# Mutating a minibinder against the UPF0235 protein C15orf40 homolog

The target was the UPF0235 protein C15orf40 homolog from Muroidea.

Target sequence: MPKKAGATSKGKNQTKEPETPPPPTGPVATDSKGFVTIAIHAKPGSKQNAVTDLNTEAVGVAIAAPPSEGEANAELCRYLSKVLDLRKSDVVLDKGGKSREKVVKLLASTTPEEVLEKLRTEAEKK

Starting minibinder sequence: HEEEEEEERKLRRRLRSYLIVIIYYYNQIRYYRRAARGGAARRIIARLRRKLRYYIRKYYRVARELAAAAAQ

Predicted complex (target, then binder):
């Protein structure tokens, strides 16, 4: 019978009861190891840090740092640590070091629900 | 006149943000309904439904504000 029924991935032990973790849906998700991840569309060279919008694919983030990859990446993670009320060491860039399409991983004990609400609230400021 | 357009833009962004949260909870509920059985799953789904209803109410409150602003 079909195993295609939406389960199909490698590393399927991603989860618990219920079985697999919820599929990634929107910009804040949980990876196969249980860490919360945020898909980011980065906008460096801005005057101010801001969460500019939430979309189905990514969170838009204006970054008050030059478009140099190291400076923008460091500032992105620092800014998000403040928005999410996490230690700077708990916010790491997982993918996209040289790309505007980045993934940030959170090493702290948090949930996609808490993260999404904090990002939503920050977006209302602008 | 320009202030009204800015207010409408802010309200539309807020609607979109609530919609993203609503989609998250909707998909979580769909996932647990397909994948789980028993009392633990029912409690998780019940919690997710309460959250979904909360954000749907927030969404409609903002939608009413937008409709009122657009009528100006």
């Amino acid at each position: 019978m079909p195993k295609k029924a939406g389960a199909t991935s490698k590393g399927k032990n991603q989860t618990k009861e219920p079985e697999t973790p919820p599929p990634p849906t929107g910009p804040v998700a949980t990876d196969s190891k249980g860490f919360v991840t945020i898909a980011i569309h980065a906008k460096p060279g801005s005057k101010q840090n801001a969460v500019t919008d939430l979309n189905t694919e990514a969170v838009g983030v204006a970054i008050a740092a030059p478009p140099s990859e190291g400076e923008a990446n460091a500032e992105l993670c620092r800014y998000l640590s403040k928005v999410l009320d996490l230690r700077k060491s708990d916010v790491v860039l997982d993918k996209g070091g040289k790309s505007r399409e980045k993934v940030v991983k959170l090493l702290a004990s948090t949930t996609p629900e808490e993260v999404l609400e904090k990002l939503r609230t920050e977006a209302e400021k602008k | 006149h320009e202030e009204e357009e800015e207010e409408e833009r802010k309200l539309r962004r807020r609607l979109r943000s609530y919609l993203i949260v609503i989609i998250y909870y909707y998909n979580q509920i769909r996932y647990y309904r397909r994948a789980a059985r028993g009392g633990a799953a029912r409690r998780i789904i019940a919690r997710l439904r309460r959250k979904l209803r909360y954000y749907i109410r927030k969404y409609y409150r903002v939608a009413r504000e937008l409709a009122a602003a657009a009528a100006q």

All structures and effects on binding described here came from computational prediction, not from experiment.

## Trial 1: Y to W at position 18 and Y to L at position 31

Changing Y to W at position 18 and Y to L at position 31, both in the binder's first helix, was expected to reduce affinity relative to the starting design, the initial reference. Y18 had packed against target R120 and hydrogen-bonded to it. W18 kept the packing but bonded to target E124 instead, while L31 lost the tyrosine's contact with target P21 and P22.

Elsewhere, binder R14 lost its salt bridge to target E124, and binder Y25 and Y55 gained contacts with target E117 and R120, respectively. Those gains apparently did not compensate. The cost could not be assigned to either mutation alone, and neither was kept.

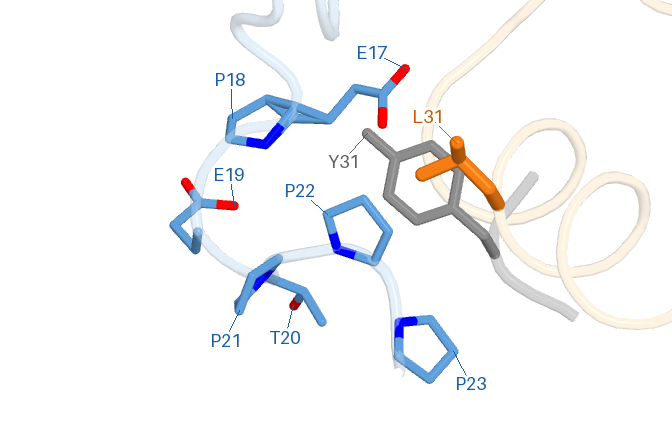
Y to L at position 31, with the old side chain in gray, the new one in orange and target residues E17 through P23 in blue. These views use one predicted model apiece and draw its polar contacts as dashes; only those that persist from model to model count as bonds in the text.

## Trial 2: N to E at position 27 and R to G at position 47

Together, N to E at position 27 and R to G at position 47 were expected to reduce affinity sharply. In the reference, N27 on the first helix rested against target T25, and R47 on the second formed a salt bridge with target E113. The variant could not be placed reliably on the target. Glycine cannot form that bridge and tends to destabilize helices, which offered one explanation, although the new charge at position 27 may also have mattered. The reference stood.

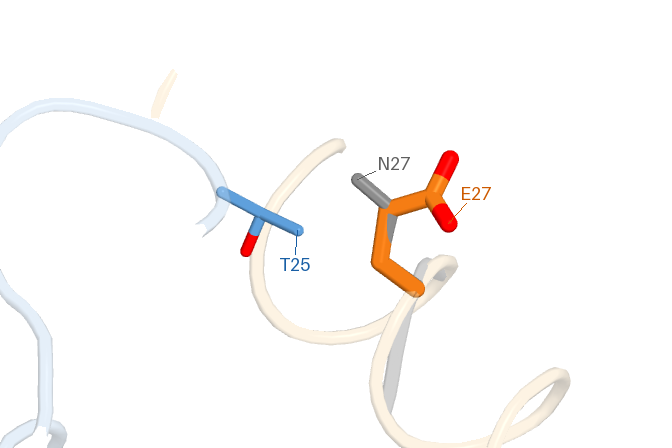
N to E at position 27 near target T25, with the variant superimposed on the reference pose.

## Trial 3: N to H at position 27

The mutation N to H at position 27 was expected to leave affinity essentially unchanged. Histidine packed against target T25 as asparagine had, and binder Y18 gained a hydrogen bond to target E124. The site seemed to accept another polar, largely uncharged side chain, but with no clear advantage the reference retained N27.

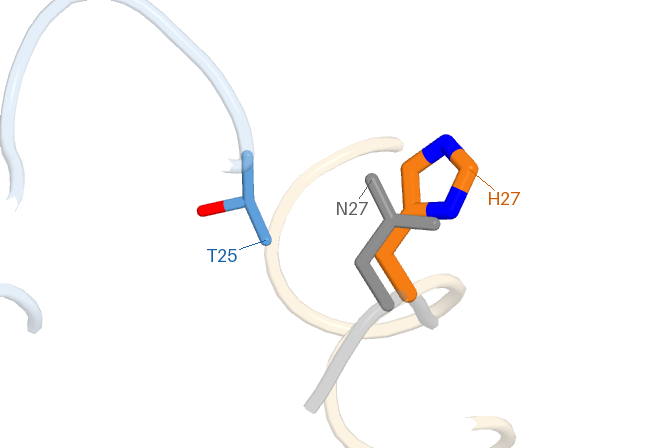
N to H at position 27, shown with target T25.

## Trial 4: R to M at position 14 and R to Y at position 47

Reduced affinity was expected from R to M at position 14 combined with R to Y at position 47. M14, in the first helix, still packed against target E124, and Y47 hydrogen-bonded to target E113, but the arginines' salt bridges to these glutamates were gone. Neutral contacts thus appeared to be poor substitutes for charge pairing, though the share of each mutation remained unknown. Both arginines stayed.

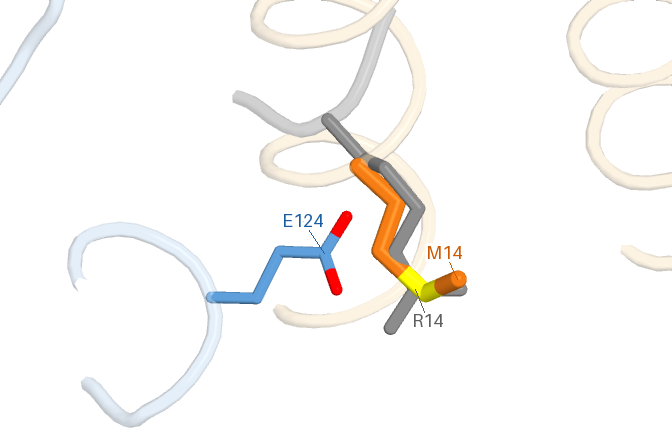
R to M at position 14, shown with target E124.

## Trial 5: Y to R at position 24 and N to Q at position 27

This trial paired Y to R at position 24 with N to Q at position 27, and was expected to reduce affinity greatly. Y24, in the first helix, had lain against target P112, E113 and L116, and N27 against target T25. No dependable model of the new complex emerged. A plausible reading was that the nonpolar proline and leucine suited an aromatic ring better than a charged group, but an effect of Q27 could not be excluded. The pair was discarded.

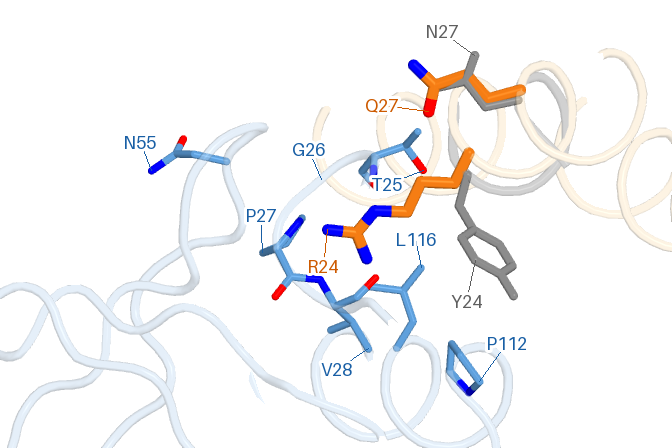
Y to R at position 24 and N to Q at position 27, overlaid on the reference pose with target residues including T25, P27, P112 and L116.

## Trial 6: Y to W at position 31

Little change in affinity was expected from Y to W at position 31. Whereas tyrosine had packed against target P21 and P22, tryptophan only grazed T20 and P21. Binder Y18 also lost its hydrogen bond to target R120. Neither that bond nor snug packing at position 31 therefore seemed essential. The reference remained the starting design.

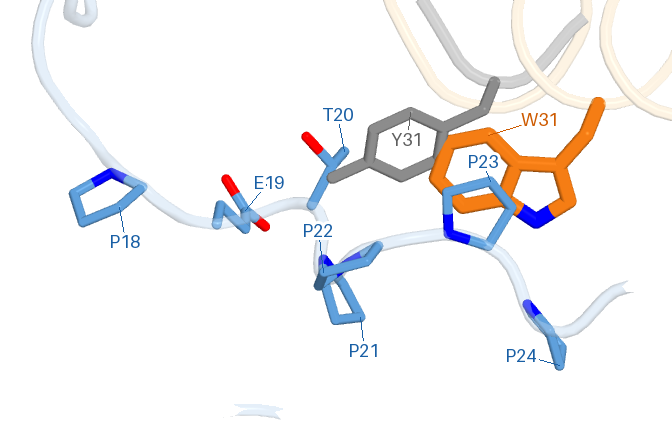
Y to W at position 31, alongside target residues P18 through P24.

## Trial 7: Y to R at position 55

In the second helix, Y to R at position 55 was expected to reduce affinity substantially. The tyrosine had packed against target E117 and hydrogen-bonded to it. Arginine formed a salt bridge with E117 but also brought its positive charge close to target R120. Binder Y25 and K51 gained contacts, while the salt bridge from binder R14 and the hydrogen bond from binder Y18 disappeared.

Repulsion and the loss of the ring may have outweighed the new bridge, since a charged side chain responds to all the charges around it. Y55 was retained.

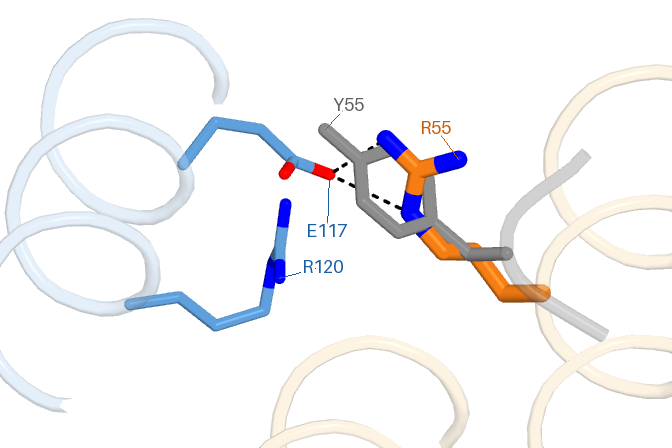
Y to R at position 55, shown with target E117 and R120.

## Trial 8: R to G at position 14

A large reduction in affinity was expected for R to G at position 14. Arginine had supplied both packing and a salt bridge at target E124, and without it the binder's placement became uncertain. Glycine offers neither interaction and may also have loosened the helix. This fitted the milder loss in trial 4, where methionine preserved the packing. The mutation was dropped.

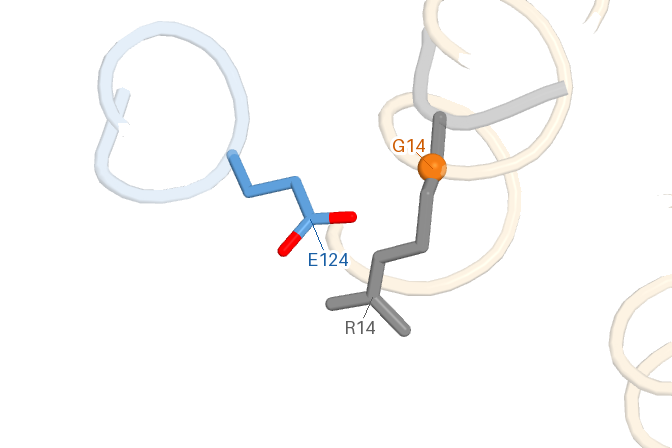
R to G at position 14, shown with target E124.

## Trial 9: R to T at position 16

Mutating R to T at position 16, in the first helix, was expected to reduce affinity severely. R16 had hydrogen-bonded to target N55, whereas the shorter threonine merely brushed target L54. Binder R14 also lost its salt bridge to target E124, and binder Y18 its hydrogen bond to target R120. Threonine's limited reach and modest helix propensity may have disturbed how the whole helix sat. The reference kept R16.

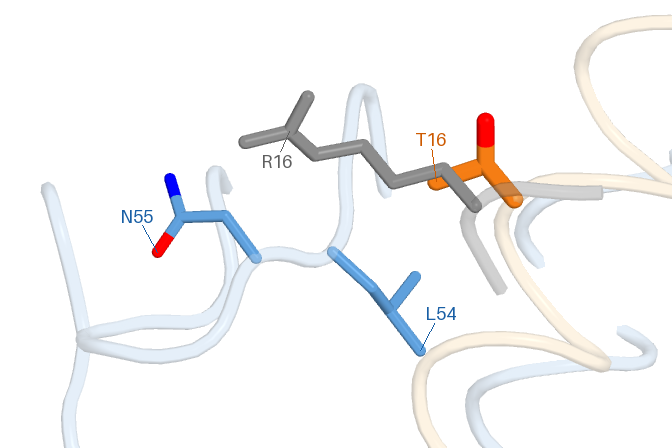
R to T at position 16, shown with target L54 and N55.

## Trial 10: S to E at position 17 and Y to L at position 31

The combination of S to E at position 17 and Y to L at position 31 was expected to reduce affinity steeply. S17, in the first helix, had packed against target R120, and Y31 against target P21 and P22. The variant's contacts were too uncertain to interpret. Although glutamate can pair with arginine, it may have been too large for this spot. The milder result with L31 in trial 1 pointed toward E17 without isolating it. Neither mutation was adopted.

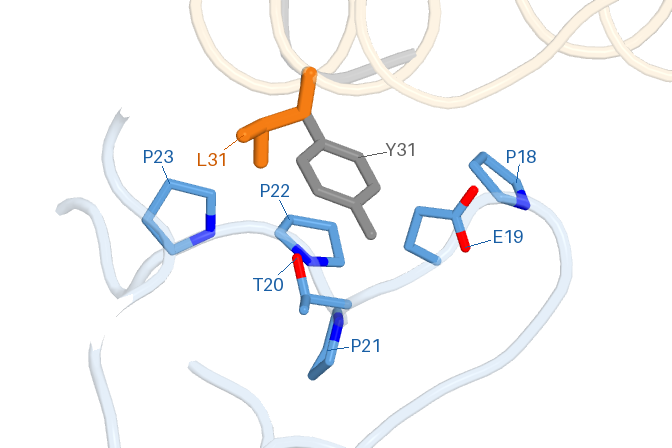
Y to L at position 31, superimposed on the reference pose beside target residues P18 through P23.

## Trial 11: S to A at position 17

The mutation S to A at position 17 was expected to enhance affinity. Alanine packed against target R120 just as serine had, so the contacts did not explain the gain. Alanine favors helices more than serine does and has no hydroxyl to strip of water on binding, and either property may have helped. This variant became the reference.

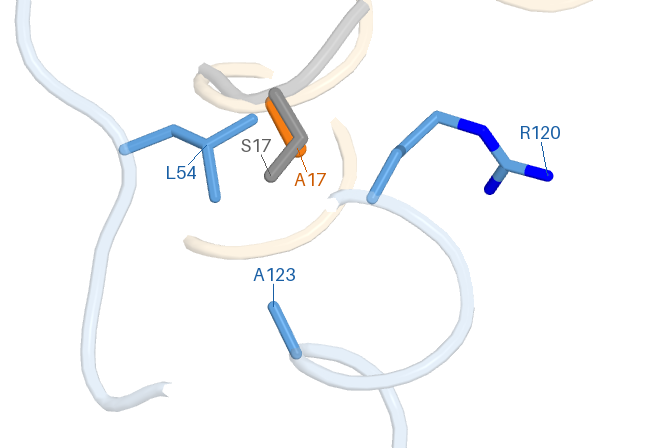
S to A at position 17, shown with target L54, R120 and A123.

## Trial 12: I to S at position 20

Against the reference carrying A17, I to S at position 20 was expected to reduce affinity greatly. From the first helix, I20 had nestled among target P27, L54, N55 and T56. With serine, no trustworthy binding arrangement was found. The small polar side chain probably could not replace isoleucine's hydrophobic bulk against the proline and leucine. I20 stayed.

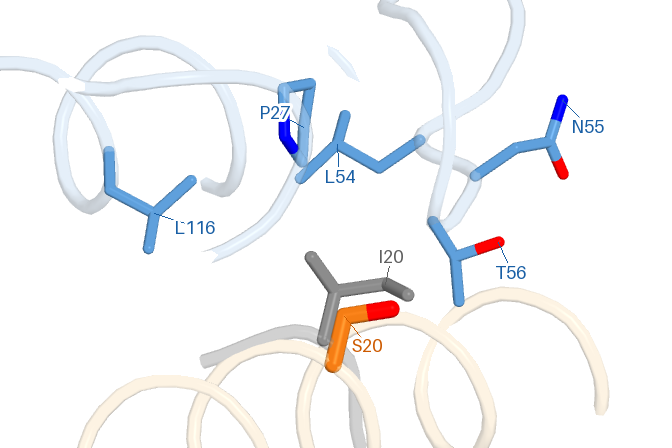
S to I's counterpart is shown as I to S at position 20, overlaid on the reference pose with target P27, L54, N55, T56 and L116.

## Trial 13: I to K at position 20 and Y to T at position 31

Introducing I to K at position 20 with Y to T at position 31 was expected to reduce affinity sharply. The model could not settle on a position for this binder. In the current reference, Y31 only skimmed target P21 and P22, whereas I20 packed into the patch around target P27 and L54. Placing a charge there seemed the likelier cause, consistent with trial 12, though the mutations were not separated. Both were set aside.

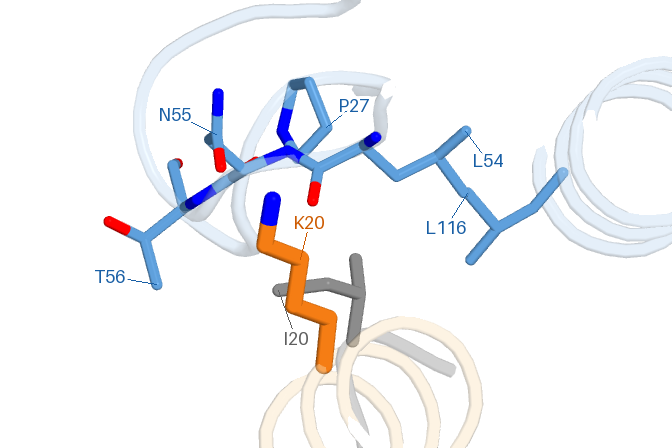
I to K at position 20, superimposed on the reference pose with target P27, L54, N55, T56 and L116.

## Trial 14: Y to R at position 31 and R to M at position 47

Greatly reduced affinity was expected from Y to R at position 31 together with R to M at position 47. Y31 had made only glancing contact with target P21 and P22, while R47 had formed the salt bridge to target E113. The variant's binding geometry was unreliable, but methionine could not have supplied that charge pair. Every variant lacking R47 had fared worse, suggesting that the bridge mattered, although each carried a second mutation. The reference was unchanged.

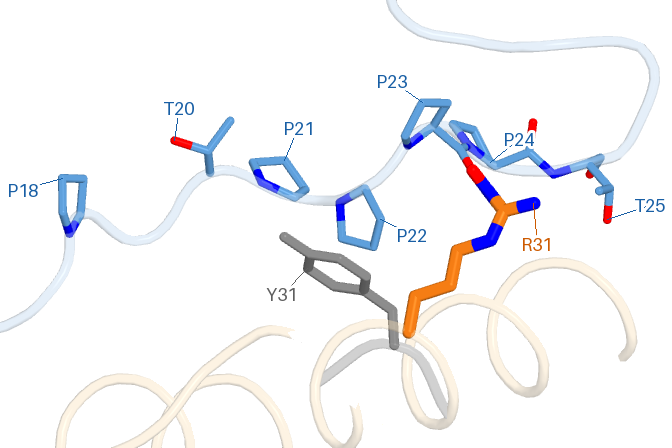
Y to R at position 31, shown with target P18 and T20 through T25.

## Trial 15: A to R at position 40 and K to R at position 58

In the second helix, A to R at position 40 and K to R at position 58 were together expected to enhance affinity. Neither position touched the target consistently before or after, so direct contacts did not account for the result. An effect on the binder's fold or overall charge was possible, and neither mutation could be credited alone. Both joined A17 in the new reference.

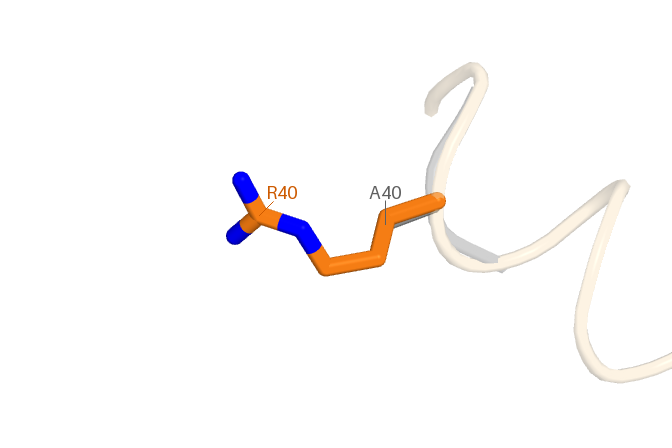
A to R at position 40, with the earlier binder overlaid on the new pose and no target residue near enough to draw.

## Trial 16: Y to F at position 18 and Y to I at position 25

In the first helix, Y to F at position 18 and Y to I at position 25 were together expected to reduce affinity. In this reference, Y18 hydrogen-bonded to target R120 and E124. Phenylalanine, lacking the hydroxyl, kept only the packing against R120. Y25 had packed against and hydrogen-bonded to target E113, whereas I25 made no lasting contact.

Binder Y31 gained packing with target P22, but binder V21 lost its contact with target R120, and binder R58 came near that same positive residue. The lost tyrosine interactions probably contributed, in unknown proportions. Neither mutation was kept.

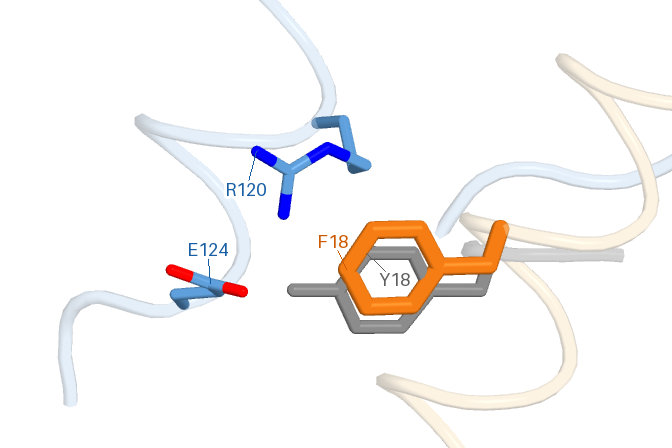
Y to F at position 18, shown with target R120 and E124.

## The final design

The best design was that of trial 15, carrying S to A at position 17, A to R at position 40 and K to R at position 58. Together these mutations were expected to enhance affinity greatly over the start, and the interface was modelled with confidence.

Final sequence: HEEEEEEERKLRRRLRAYLIVIIYYYNQIRYYRRAARGGRARRIIARLRRKLRYYIRRYYRVARELAAAAAQ

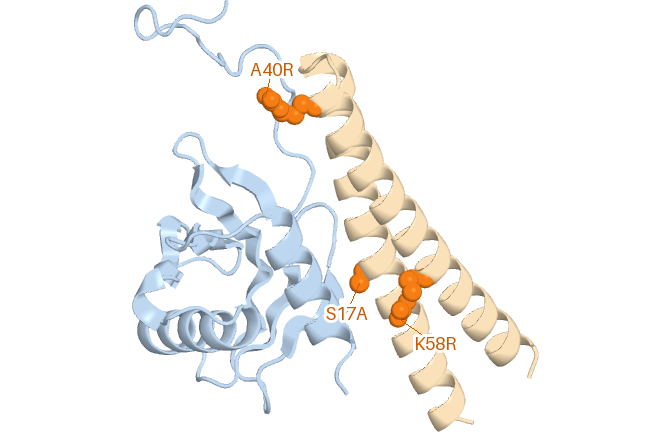
The whole final complex, with the target in pale blue, the binder in pale orange and side chains that differ from the start as orange spheres.

## What the predictions favored

The predictions favored a first helix that presented hydrophobic bulk at I20, against target P27 and L54 through T56, and an aromatic ring at Y24, against target P112, E113 and L116. Along the charged face of the target's helix, they favored tyrosines able to hydrogen-bond: binder Y18 with target R120 and E124, Y25 with E113, and Y55 with E117. Binder V21 added packing against target R120.

Arginine was preferred at binder position 47, which bridged to target E113, and at position 14, which in the final model packed against target E124 without its earlier salt bridge. R16 and a small, nonpolar A17 were also favored, although neither was among the final contacts. R40 and R58 helped as a pair without steady contact with the target. Position 27 tolerated histidine, and position 31 tolerated tryptophan.

The changes to avoid, some judged only from paired mutations, were polar or charged residues at binder positions 20 and 24 in place of isoleucine and tyrosine, glutamate at 17, loss of the arginines at 14, 16 and 47, replacement of the tyrosines at 18 and 25, and a positive charge at 55 beside target R120.